Target, a CENP-V/GFA domain-containing protein: MDTVKGSCLCSAITFSVQGAPENVMQCFCTHCAKNAGAPYQYVAKFKTEQVQVSDPQDARKTYVLNDTMSGSDKHKVFCGVCGCTLWTIPMRHGGTHYVVRTALIDNG

Starting antibody Fv: VH: EVQLQQSGPELVKPGASVKMSCKASGYTFTDHNIHWNKQSHGKSLEWIGYIDPGQGDTGYNHKFKGKATLTVDKSSSTAYMDVRTLTSEDSAVYYCGRSDIGGRSYWGQGTTLTVSS VL: DVLMTQTPLSLPVSLGDQASISCRSSQTIPQSKANHGFEWYLQKPGQSPKLLIYKLSNRASGVPDRFSGSGSGTDFTLKISRVEAEDLGVYYCFQLFQVPLTFGGGTKLEIK

Structure prediction before any mutation:
């Protein structure tokens, strides 16, 4: 199994990912642009079971986005220590995927 | 008021297992990690691990992997620690704790475990 | 693992003295990690540990301003400007930026 690792900026939250993403894309939506401070962001879509999270400081925070193009809520997960956005969780299917910002993946 | 109420003292024989509890009240149980720490008599504290009751994540100190198992029961807002294959070296006070990045820290009163033949 | 070595093991003082407790890490800690992942606790006899300092230098709620924490690299210090009777007990440093999380060995603050 191929495993890659990533973290937020301060490393209070780390994660590992097993296997390939279902999808990799450029996202130009307003939420991604504002979160990145840039016109778009590269994101990779993983099933939740592909991602193992380590957060002993309990640093994860969630901001609910309910003004989405799909009409379903989207949960923005970010670090409460450094503010770094880690992923969003689309709730269309009950939160089965993490849409991870690829810049957080080591060597990615 | 946030409270962590731990189960009472245990006196057990070597080779047995023990399961101790930590009942949380005064907050939403699934919103915060529970940590477990060990303090042998006259010694410093050792971190055992944590469990996230909401997401199910755990992290263990490698010294306690296979020795301690952390679980939760969401319906009763209770965290559990199971310690197996007990020896006299497992005799200690065990604390559960909840903290967050804002400097709020809550500890249970401790559970005293005595392993004696 | 990051080992935290506290000195002294015992610190006898008179009331009103300044006290300084040292905690040395086995590895250099980047300041960005120390700034959020370093704490001090006080454990009084028969009690659970209580948080004094979080994020290296922030006092927890209700902690008097005579307590201050600082440090960088491998060297971290808790200072008490004027020791009072309620300050007596065992002090622990604690790092929580890297698994396994580790405590120092403790420093007992006691009356001469």
């Amino acid at each position: 199994m191929d495993t890659v690792k990533g973290s937020c900026l301060c490393s209070a939250i780390t994660f590992s990912v097993q296997g390939a993403p279902e999808n990799v894309m450029q996202c130009f939506c307003t939420h991604c642009a504002k979160n990145a401070g840039a016109p778009y962001q590269y994101v990779a879509k993983f099933k939740t079971e592909q991602v193992q999270v380590s957060d002993p400081q309990d640093a994860r925070k969630t901001y609910v986005l309910n003004d989405t193009m799909s009409g379903s809520d989207k949960h923005k997960v970010f670090c409460g220590v450094c503010g770094c956005t880690l992923w969003t969780i689309p709730m269309r299917h009950g939160g089965t995927h993490y849409v991870v910002r690829t810049a957080l993946i080591d060597n990615g | 008021e946030v409270q962590l109420q731990q189960s009472g003292p245990e006196l057990v024989k070597p080779g047995a297992s023990v399961k101790m509890s930590c009942k949380a009240s005064g907050y939403t149980f699934t919103d915060h990690n529970i940590h477990w720490n060990k303090q042998s008599h006259g010694k410093s504290l050792e971190w055992i691990g944590y469990i996230d009751p909401g997401q199910g994540d755990t992290g263990y100190n490698h010294k306690f992997k296979g020795k301690a198992t952390l679980t939760v029961d969401k319906s009763s807002s209770t965290a559990y620690m199971d310690v197996r294959t007990l020896t006299s070296e497992d005799s200690a006070v065990y604390y559960c704790g909840r903290s967050d990045i804002g400097g709020r820290s809550y500890w249970g009163q401790g559970t005293t475990l005595t392993v004696s033949s | 693992d990051v080992l935290m070595t506290q000195t002294p093991l015992s610190l006898p003082v008179s009331l009103g003295d300044q006290a300084s407790i040292s905690c040395r890490s086995s590895q250099t800690i980047p300041q960005s990690k120390a700034n959020h992942g370093f704490e001090w606790y006080l454990q009084k006899p028969g009690q659970s540990p209580k948080l004094l300092i979080y994020k290296l230098s922030n006092r927890a709620s209700g902690v008097p301003d005579r307590f201050s924490g600082s440090g960088s690299g491998t060297d971290f210090t808790l200072k008490i400007s004027r020791v009072e009777a309620e300050d007596l007990g065992v002090y622990y440093c604690f790092q929580l930026f890297q698994v396994p999380l580790t405590f120092g060995g403790g420093t007992k603050l006691e009356i001469k």

The site centers on the target loop from Asp55 to Ala59, with strand residue Arg60 and loops around Cys10 and Val81. Antibody residues are marked HC (heavy chain) or LC (light chain) and numbered sequentially along each chain; unmarked residues belong to the target. All structures, and all judgments that binding rises, falls or holds, are computed rather than measured.

## Mutant 1

Problem: HC Asp57 forms a salt bridge with Arg60, HC Asp100 grazes Gln57, and LC Leu96 holds Gln57 by packing and a backbone hydrogen bond. Is HC D57F/HC D100S/LC L96H likely to hurt the interaction?

Solution: Yes, it likely hurts badly. No reliable bound structure emerges, so contacts cannot single out a culprit.

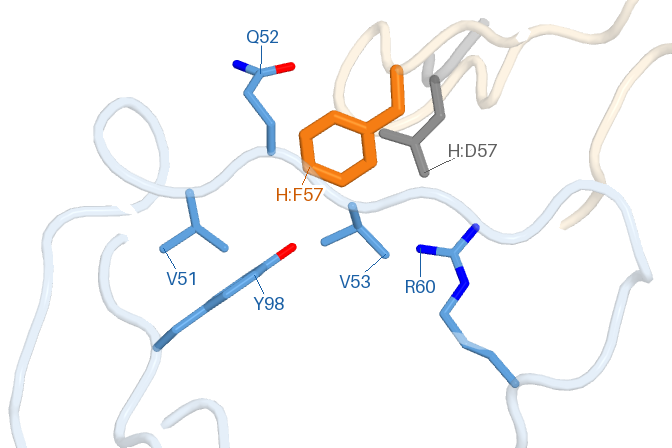
HC D57F (old side chain gray, new orange) with target Val53, Arg60 and Tyr98 (blue). Dashes in these pictures mark polar contacts in a single prediction; some don't hold up in repeat predictions, and the text doesn't count them.

## Mutant 2

Problem: LC His36, in CDR-L1, lies against Cys10, Ala12 and Val81, hydrogen-bonding to Gln57 and the Cys10 backbone. Does LC H36Y damage the interface?

Solution: Yes, binding likely suffers greatly, and the antibody cannot be placed confidently. Tyrosine may be too long to reproduce histidine's hydrogen bonds.

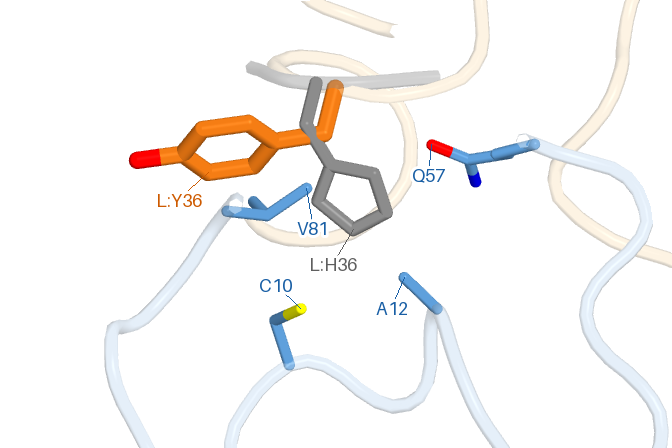
LC H36Y with target Cys10, Ala12, Gln57 and Val81.

## Mutant 3

Problem: What happens when HC D57H replaces the CDR-H2 aspartate paired with Arg60?

Solution: Binding probably improves, making this the best design so far. Histidine rests on Val53 and hydrogen-bonds to Tyr98. HC Gln55 also bonds to Tyr98, while HC Asn33 trades its Pro56 backbone bond for one to Arg60. These contacts may outweigh the lost salt bridge in this background.

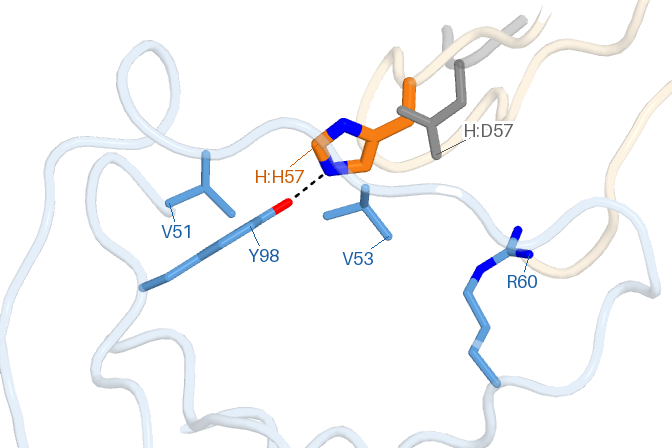
HC D57H with target Val53, Arg60 and Tyr98.

## Mutant 4

Problem: HC Gln55, in CDR-H2, now hydrogen-bonds to Tyr98. Assume HC Q55R is introduced. Is binding predicted to drop?

Solution: No, it is predicted to rise, and the mutation is kept. Arginine only brushes His75, Ile89, Gly95 and Tyr98, which does not explain the gain.

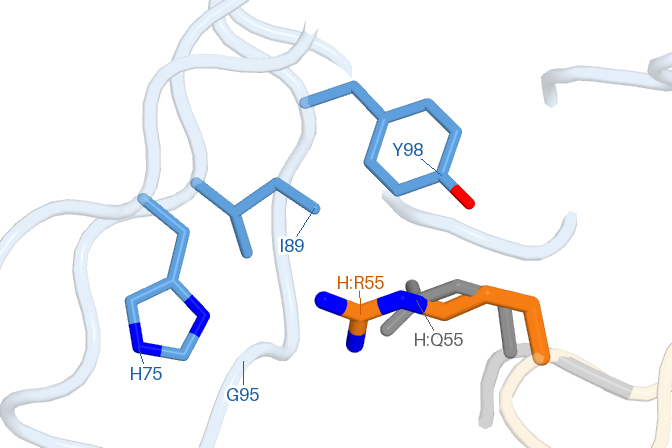
HC Q55R with target His75, Ile89, Gly95 and Tyr98.

## Mutant 5

Problem: In CDR-H3, HC Ser99 grazes Asp58 and HC Gly102 has no lasting contact. LC Val99 skims Ser54 and Pro56. Does HC S99R/HC G102D/LC V99E weaken or strengthen the association?

Solution: It is predicted to strengthen it, and all three carry forward. HC Arg99 lies along Gln57 and bonds to its backbone, HC Asp102 forms a salt bridge with Lys61, and LC Glu99 bonds to Ser54 while touching Pro56. The added polar contacts plausibly help, though their shares are unresolved here.

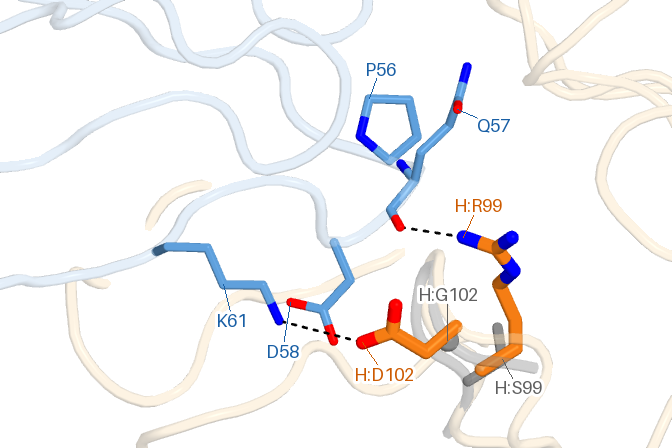
HC S99R/HC G102D with target Pro56, Gln57, Asp58 and Lys61.

## Mutant 6

Problem: HC Arg55 now rests on Ile89. HC Ile101 covers Gln57, Ala59, Gly80 and Val81, and LC His36 contacts Cys10, Ala12, Val81 and Gln57. Will HC R55V/HC I101Q/LC H36W let the antibody engage more strongly?

Solution: No, predicted binding is much weaker. HC Val55 only grazes Tyr98. HC Gln101 bonds to the Gln57, Gly80 and Val81 backbones, and LC Trp36 to that of Cys10, but neither packs against Val81. Extra hydrogen bonds may be poor compensation for lost nonpolar contact.

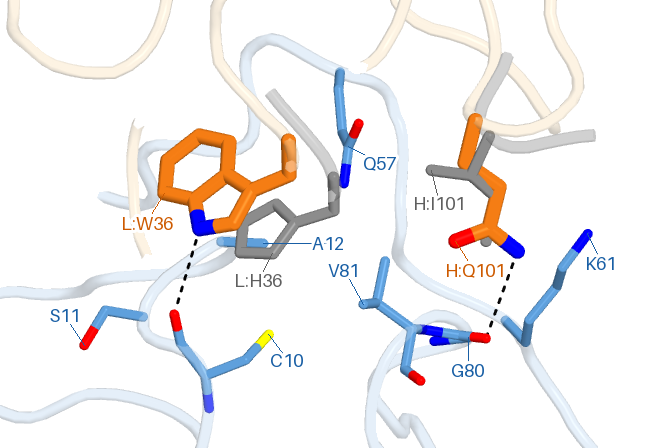
HC I101Q/LC H36W with target Cys10, Gln57, Gly80 and Val81.

## Mutant 7

Problem: LC Gly37, in CDR-L1, just reaches Gln57. Is LC G37A likely to hurt the interaction?

Solution: No, it probably stays the same, and glycine is retained. Alanine also only grazes Gln57. A methyl group seems tolerable, although LC His36 loses its packing against Cys10 and Ala12.

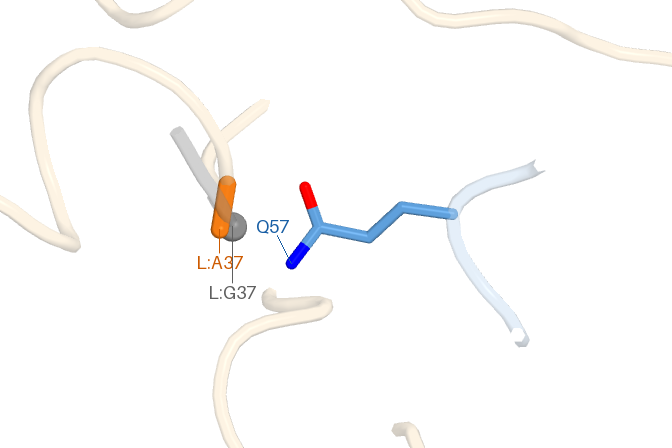
LC G37A with target Gln57.

## Mutant 8

Problem: HC Asp52 forms a salt bridge with Arg60, HC Asp100 brushes Gln57 and Asp58, and LC Gly37 skims Gln57. Does HC D52L/HC D100S/LC G37K damage the interface?

Solution: Yes, binding likely suffers severely. HC Leu52 touches Val53 and Arg60 but offers no charge. LC Lys37 bonds to the Ser11 backbone, while HC Arg99 and LC Leu96 lose their Gln57 bonds and HC Asp102 loses its Lys61 bridge. Lost charge pairing and crowding by lysine could both contribute.

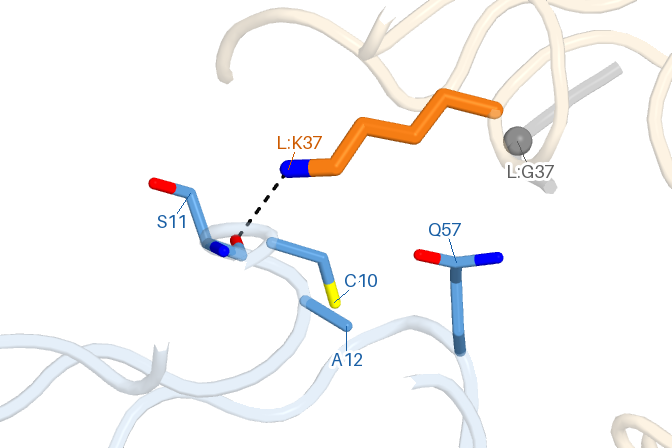
LC G37K with target Cys10, Ser11, Ala12 and Gln57.

## Mutant 9

Problem: HC Pro53, in CDR-H2, makes no persistent target contact. What happens with HC P53A?

Solution: Binding probably stays level, so proline remains. Alanine is likewise out of reach, and new contacts from HC Asp31 to Arg60 and HC Asp100 to Asp58 apparently add little.

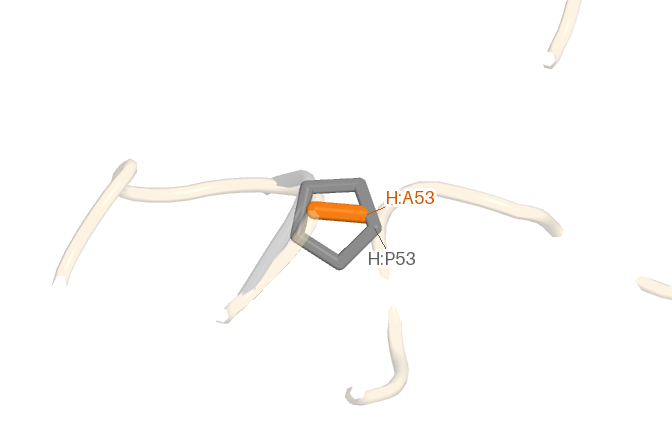
HC P53A, with no target residue near enough to draw.

## Mutant 10

Problem: HC His57 touches Val53 and bonds to Tyr98. Assume the reversion HC H57D is introduced. Is binding predicted to drop?

Solution: No, it is predicted to stay level, and histidine is retained. Aspartate keeps only the Val53 contact, while HC Arg55 reaches Val53 and the Val51 backbone, albeit near positively charged Arg60. This arginine, absent in mutant 3, may compensate for losing histidine.

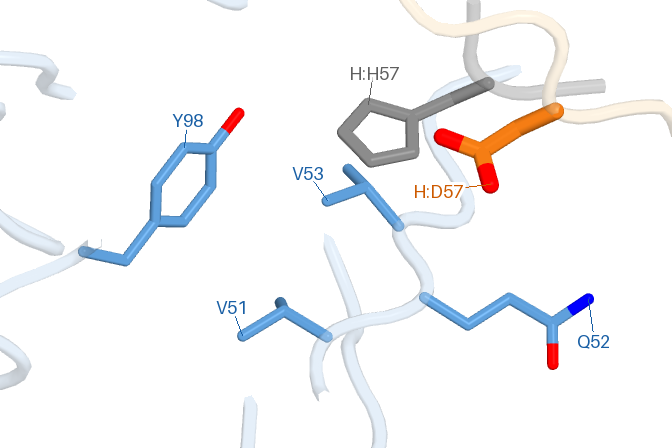
HC H57D with target Val51, Gln52, Val53 and Tyr98.

## Mutant 11

Problem: HC Tyr50 lies against Asp55 and Pro56 and bonds to the Asp55 backbone. HC Thr58 grazes Val53, and HC Ile101 spans Gln57, Ala59, Gly80 and Val81. Does HC Y50L/HC T58A/HC I101S weaken or strengthen the association?

Solution: It is predicted to weaken it greatly. HC Leu50 keeps only Pro56, and HC Ala58 loses contact. HC Ser101 touches Ala59 and the Gln57 backbone but misses Gly80 and Val81. The smaller side chains probably enclose the central loop too loosely.

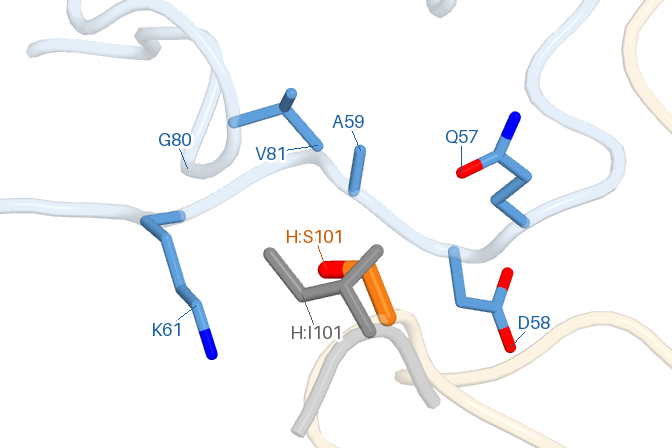
HC I101S with target Gln57, Ala59, Gly80 and Val81.

## Mutant 12

Problem: HC His32, in CDR-H1, sits against Asp58 and hydrogen-bonds to it. Will HC H32D let the antibody engage more strongly?

Solution: No, it is expected to engage far less strongly. Aspartate merely grazes Arg60. HC Asn33 and HC His35 pick up bonds to Asp58, but HC Arg99 and HC Ile101 lose their hold on Gln57. Repulsion between the two carboxylates may displace the target loop.

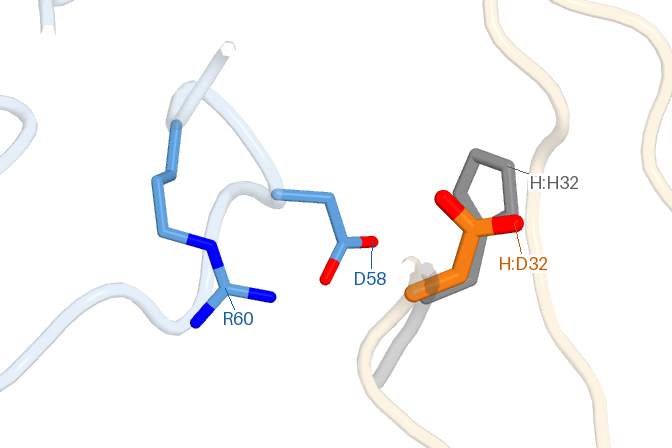
HC H32D with target Asp58 and Arg60.

## Mutant 13

Problem: LC Glu99, in CDR-L3, bonds to Ser54 and touches Pro56. Is the reversion LC E99V likely to hurt the interaction?

Solution: No, it probably stays the same, and glutamate remains. Valine only skims both residues, so those contacts appear dispensable. The gain in mutant 5 therefore likely comes from one or both HC mutations.

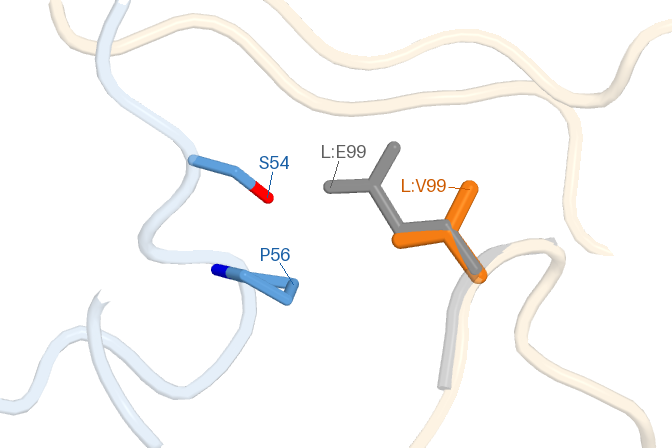
LC E99V with target Ser54 and Pro56.

## Mutant 14

Problem: HC Asp100, in CDR-H3, lightly contacts Gln57 and Asp58. Does HC D100E damage the interface?

Solution: Yes, binding likely suffers. Glutamate makes the same faint contacts, but packing is lost between HC Arg99 and Gln57 and between HC Ile101 and Gly80. The extra methylene may disturb the shape of CDR-H3.

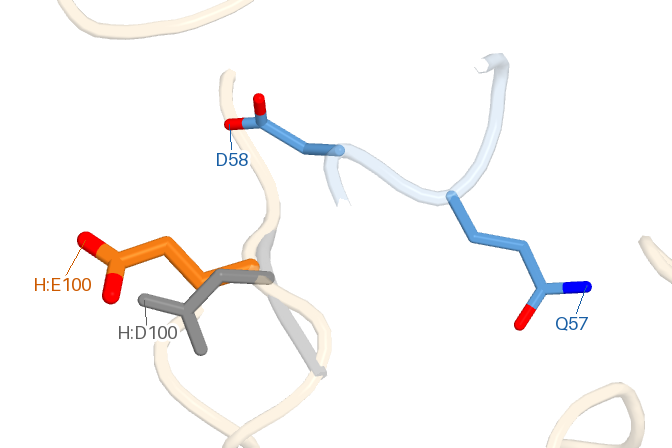
HC D100E with target Gln57 and Asp58.

## Mutant 15

Problem: HC Asp52 pairs with Arg60, HC Arg55 rests on Ile89, and HC Asp102 pairs with Lys61. What happens with HC D52E/HC R55L/HC D102N?

Solution: Binding probably deteriorates. HC Glu52 preserves the Arg60 salt bridge and HC Leu55 settles on Tyr98, but neutral HC Asn102 hardly reaches Lys61. That lost charge pair is a plausible cause, though it is not tested alone.

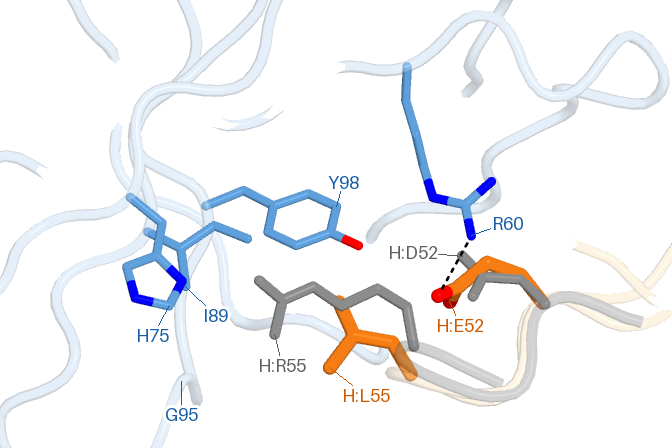
HC R55L/HC D52E with target Arg60, Ile89 and Tyr98.

## Mutant 16

Problem: HC His32 bonds to Asp58, HC His57 contacts Val53 and Tyr98, and LC Phe97 grazes Gln57. Does HC H32K/HC H57W/LC F97T weaken or strengthen the association?

Solution: It is predicted to do neither, and the best design so far stands. HC Lys32 brushes Asp58, LC Thr97 brushes Gln57, and HC Trp57 spreads over Gln52, Val53 and Arg60. Lysine avoids the repulsion proposed for mutant 12, and tryptophan's broad surface may offset the lost hydrogen bonds.

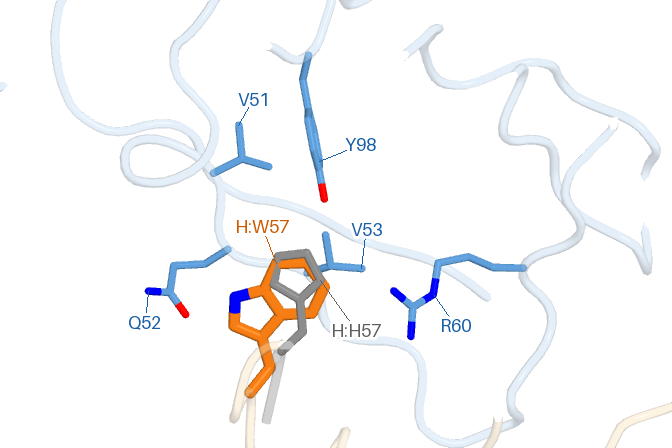
HC H57W with target Gln52, Val53, Arg60 and Tyr98.

## Mutant 17

Problem: HC Asn33 touches Asp58 and bonds to Arg60 and the Asp55 backbone. HC Arg55 contacts Ile89, and LC Leu96 holds Gln57. Will HC N33R/HC R55W/LC L96T let the antibody engage more strongly?

Solution: No, predicted binding falls sharply, with no dependable structure to explain it. HC Arg33 might crowd the central loop or repel Arg60, but the other mutations could also be responsible.

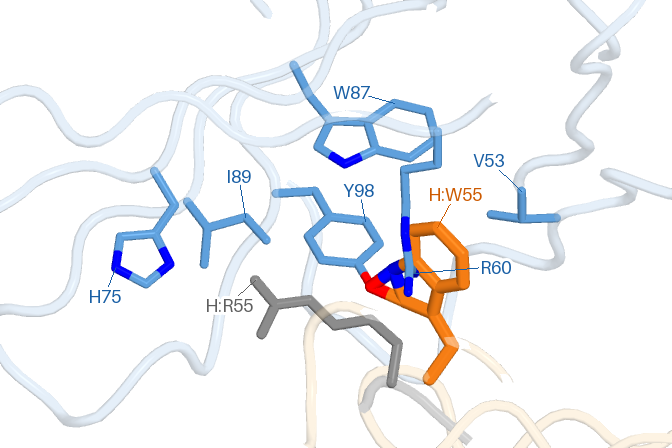
HC R55W with target His75, Trp87, Ile89 and Tyr98.

## What the target wants

The best design overall is mutant 5, carrying HC Q55R/HC D57H/HC S99R/HC G102D/LC V99E. Its predicted binding is far better than the starting antibody's, and its interface is modelled with moderate confidence.

Final sequence: VH: EVQLQQSGPELVKPGASVKMSCKASGYTFTDHNIHWNKQSHGKSLEWIGYIDPGRGHTGYNHKFKGKATLTVDKSSSTAYMDVRTLTSEDSAVYYCGRRDIDGRSYWGQGTTLTVSS VL: DVLMTQTPLSLPVSLGDQASISCRSSQTIPQSKANHGFEWYLQKPGQSPKLLIYKLSNRASGVPDRFSGSGSGTDFTLKISRVEAEDLGVYYCFQLFQEPLTFGGGTKLEIK

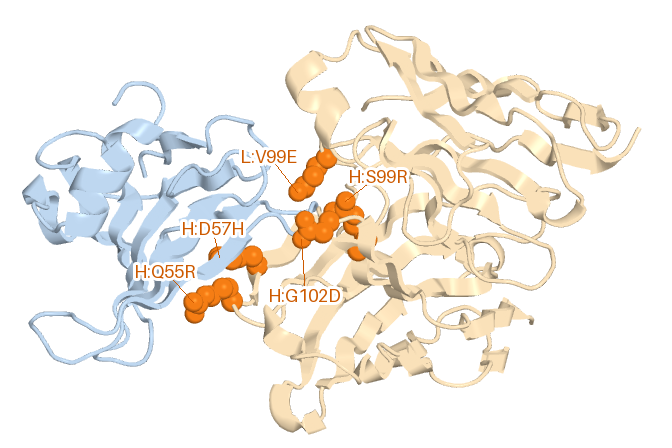
The final complex, with the target pale blue, the antibody pale orange and mutated side chains as orange spheres.

The predictions favor enclosing the Asp55 to Ala59 loop with hydrogen-bonding side chains: HC His32, HC Asn33, HC His35, HC Tyr50, HC Arg99 and LC His36. Nonpolar packing comes from HC Ile101 at Val81, LC Leu96 at Gln57 and LC Leu101 at Pro56, while acids at HC 52 and HC 102 meet Arg60 and Lys61. Many of these preferences rest on contacts or combined mutations alone. Arginine is favored over glutamine at HC 55, whereas HC 53, HC 57 and LC 99 allow some variation.

The predictions disfavor an acid at HC 32, tyrosine at LC 36 and a longer acid at HC 100. Less directly, they argue against polar replacements for HC Ile101, long basic residues at HC 33 or LC 37, and neutralizing HC Asp52 or HC Asp102.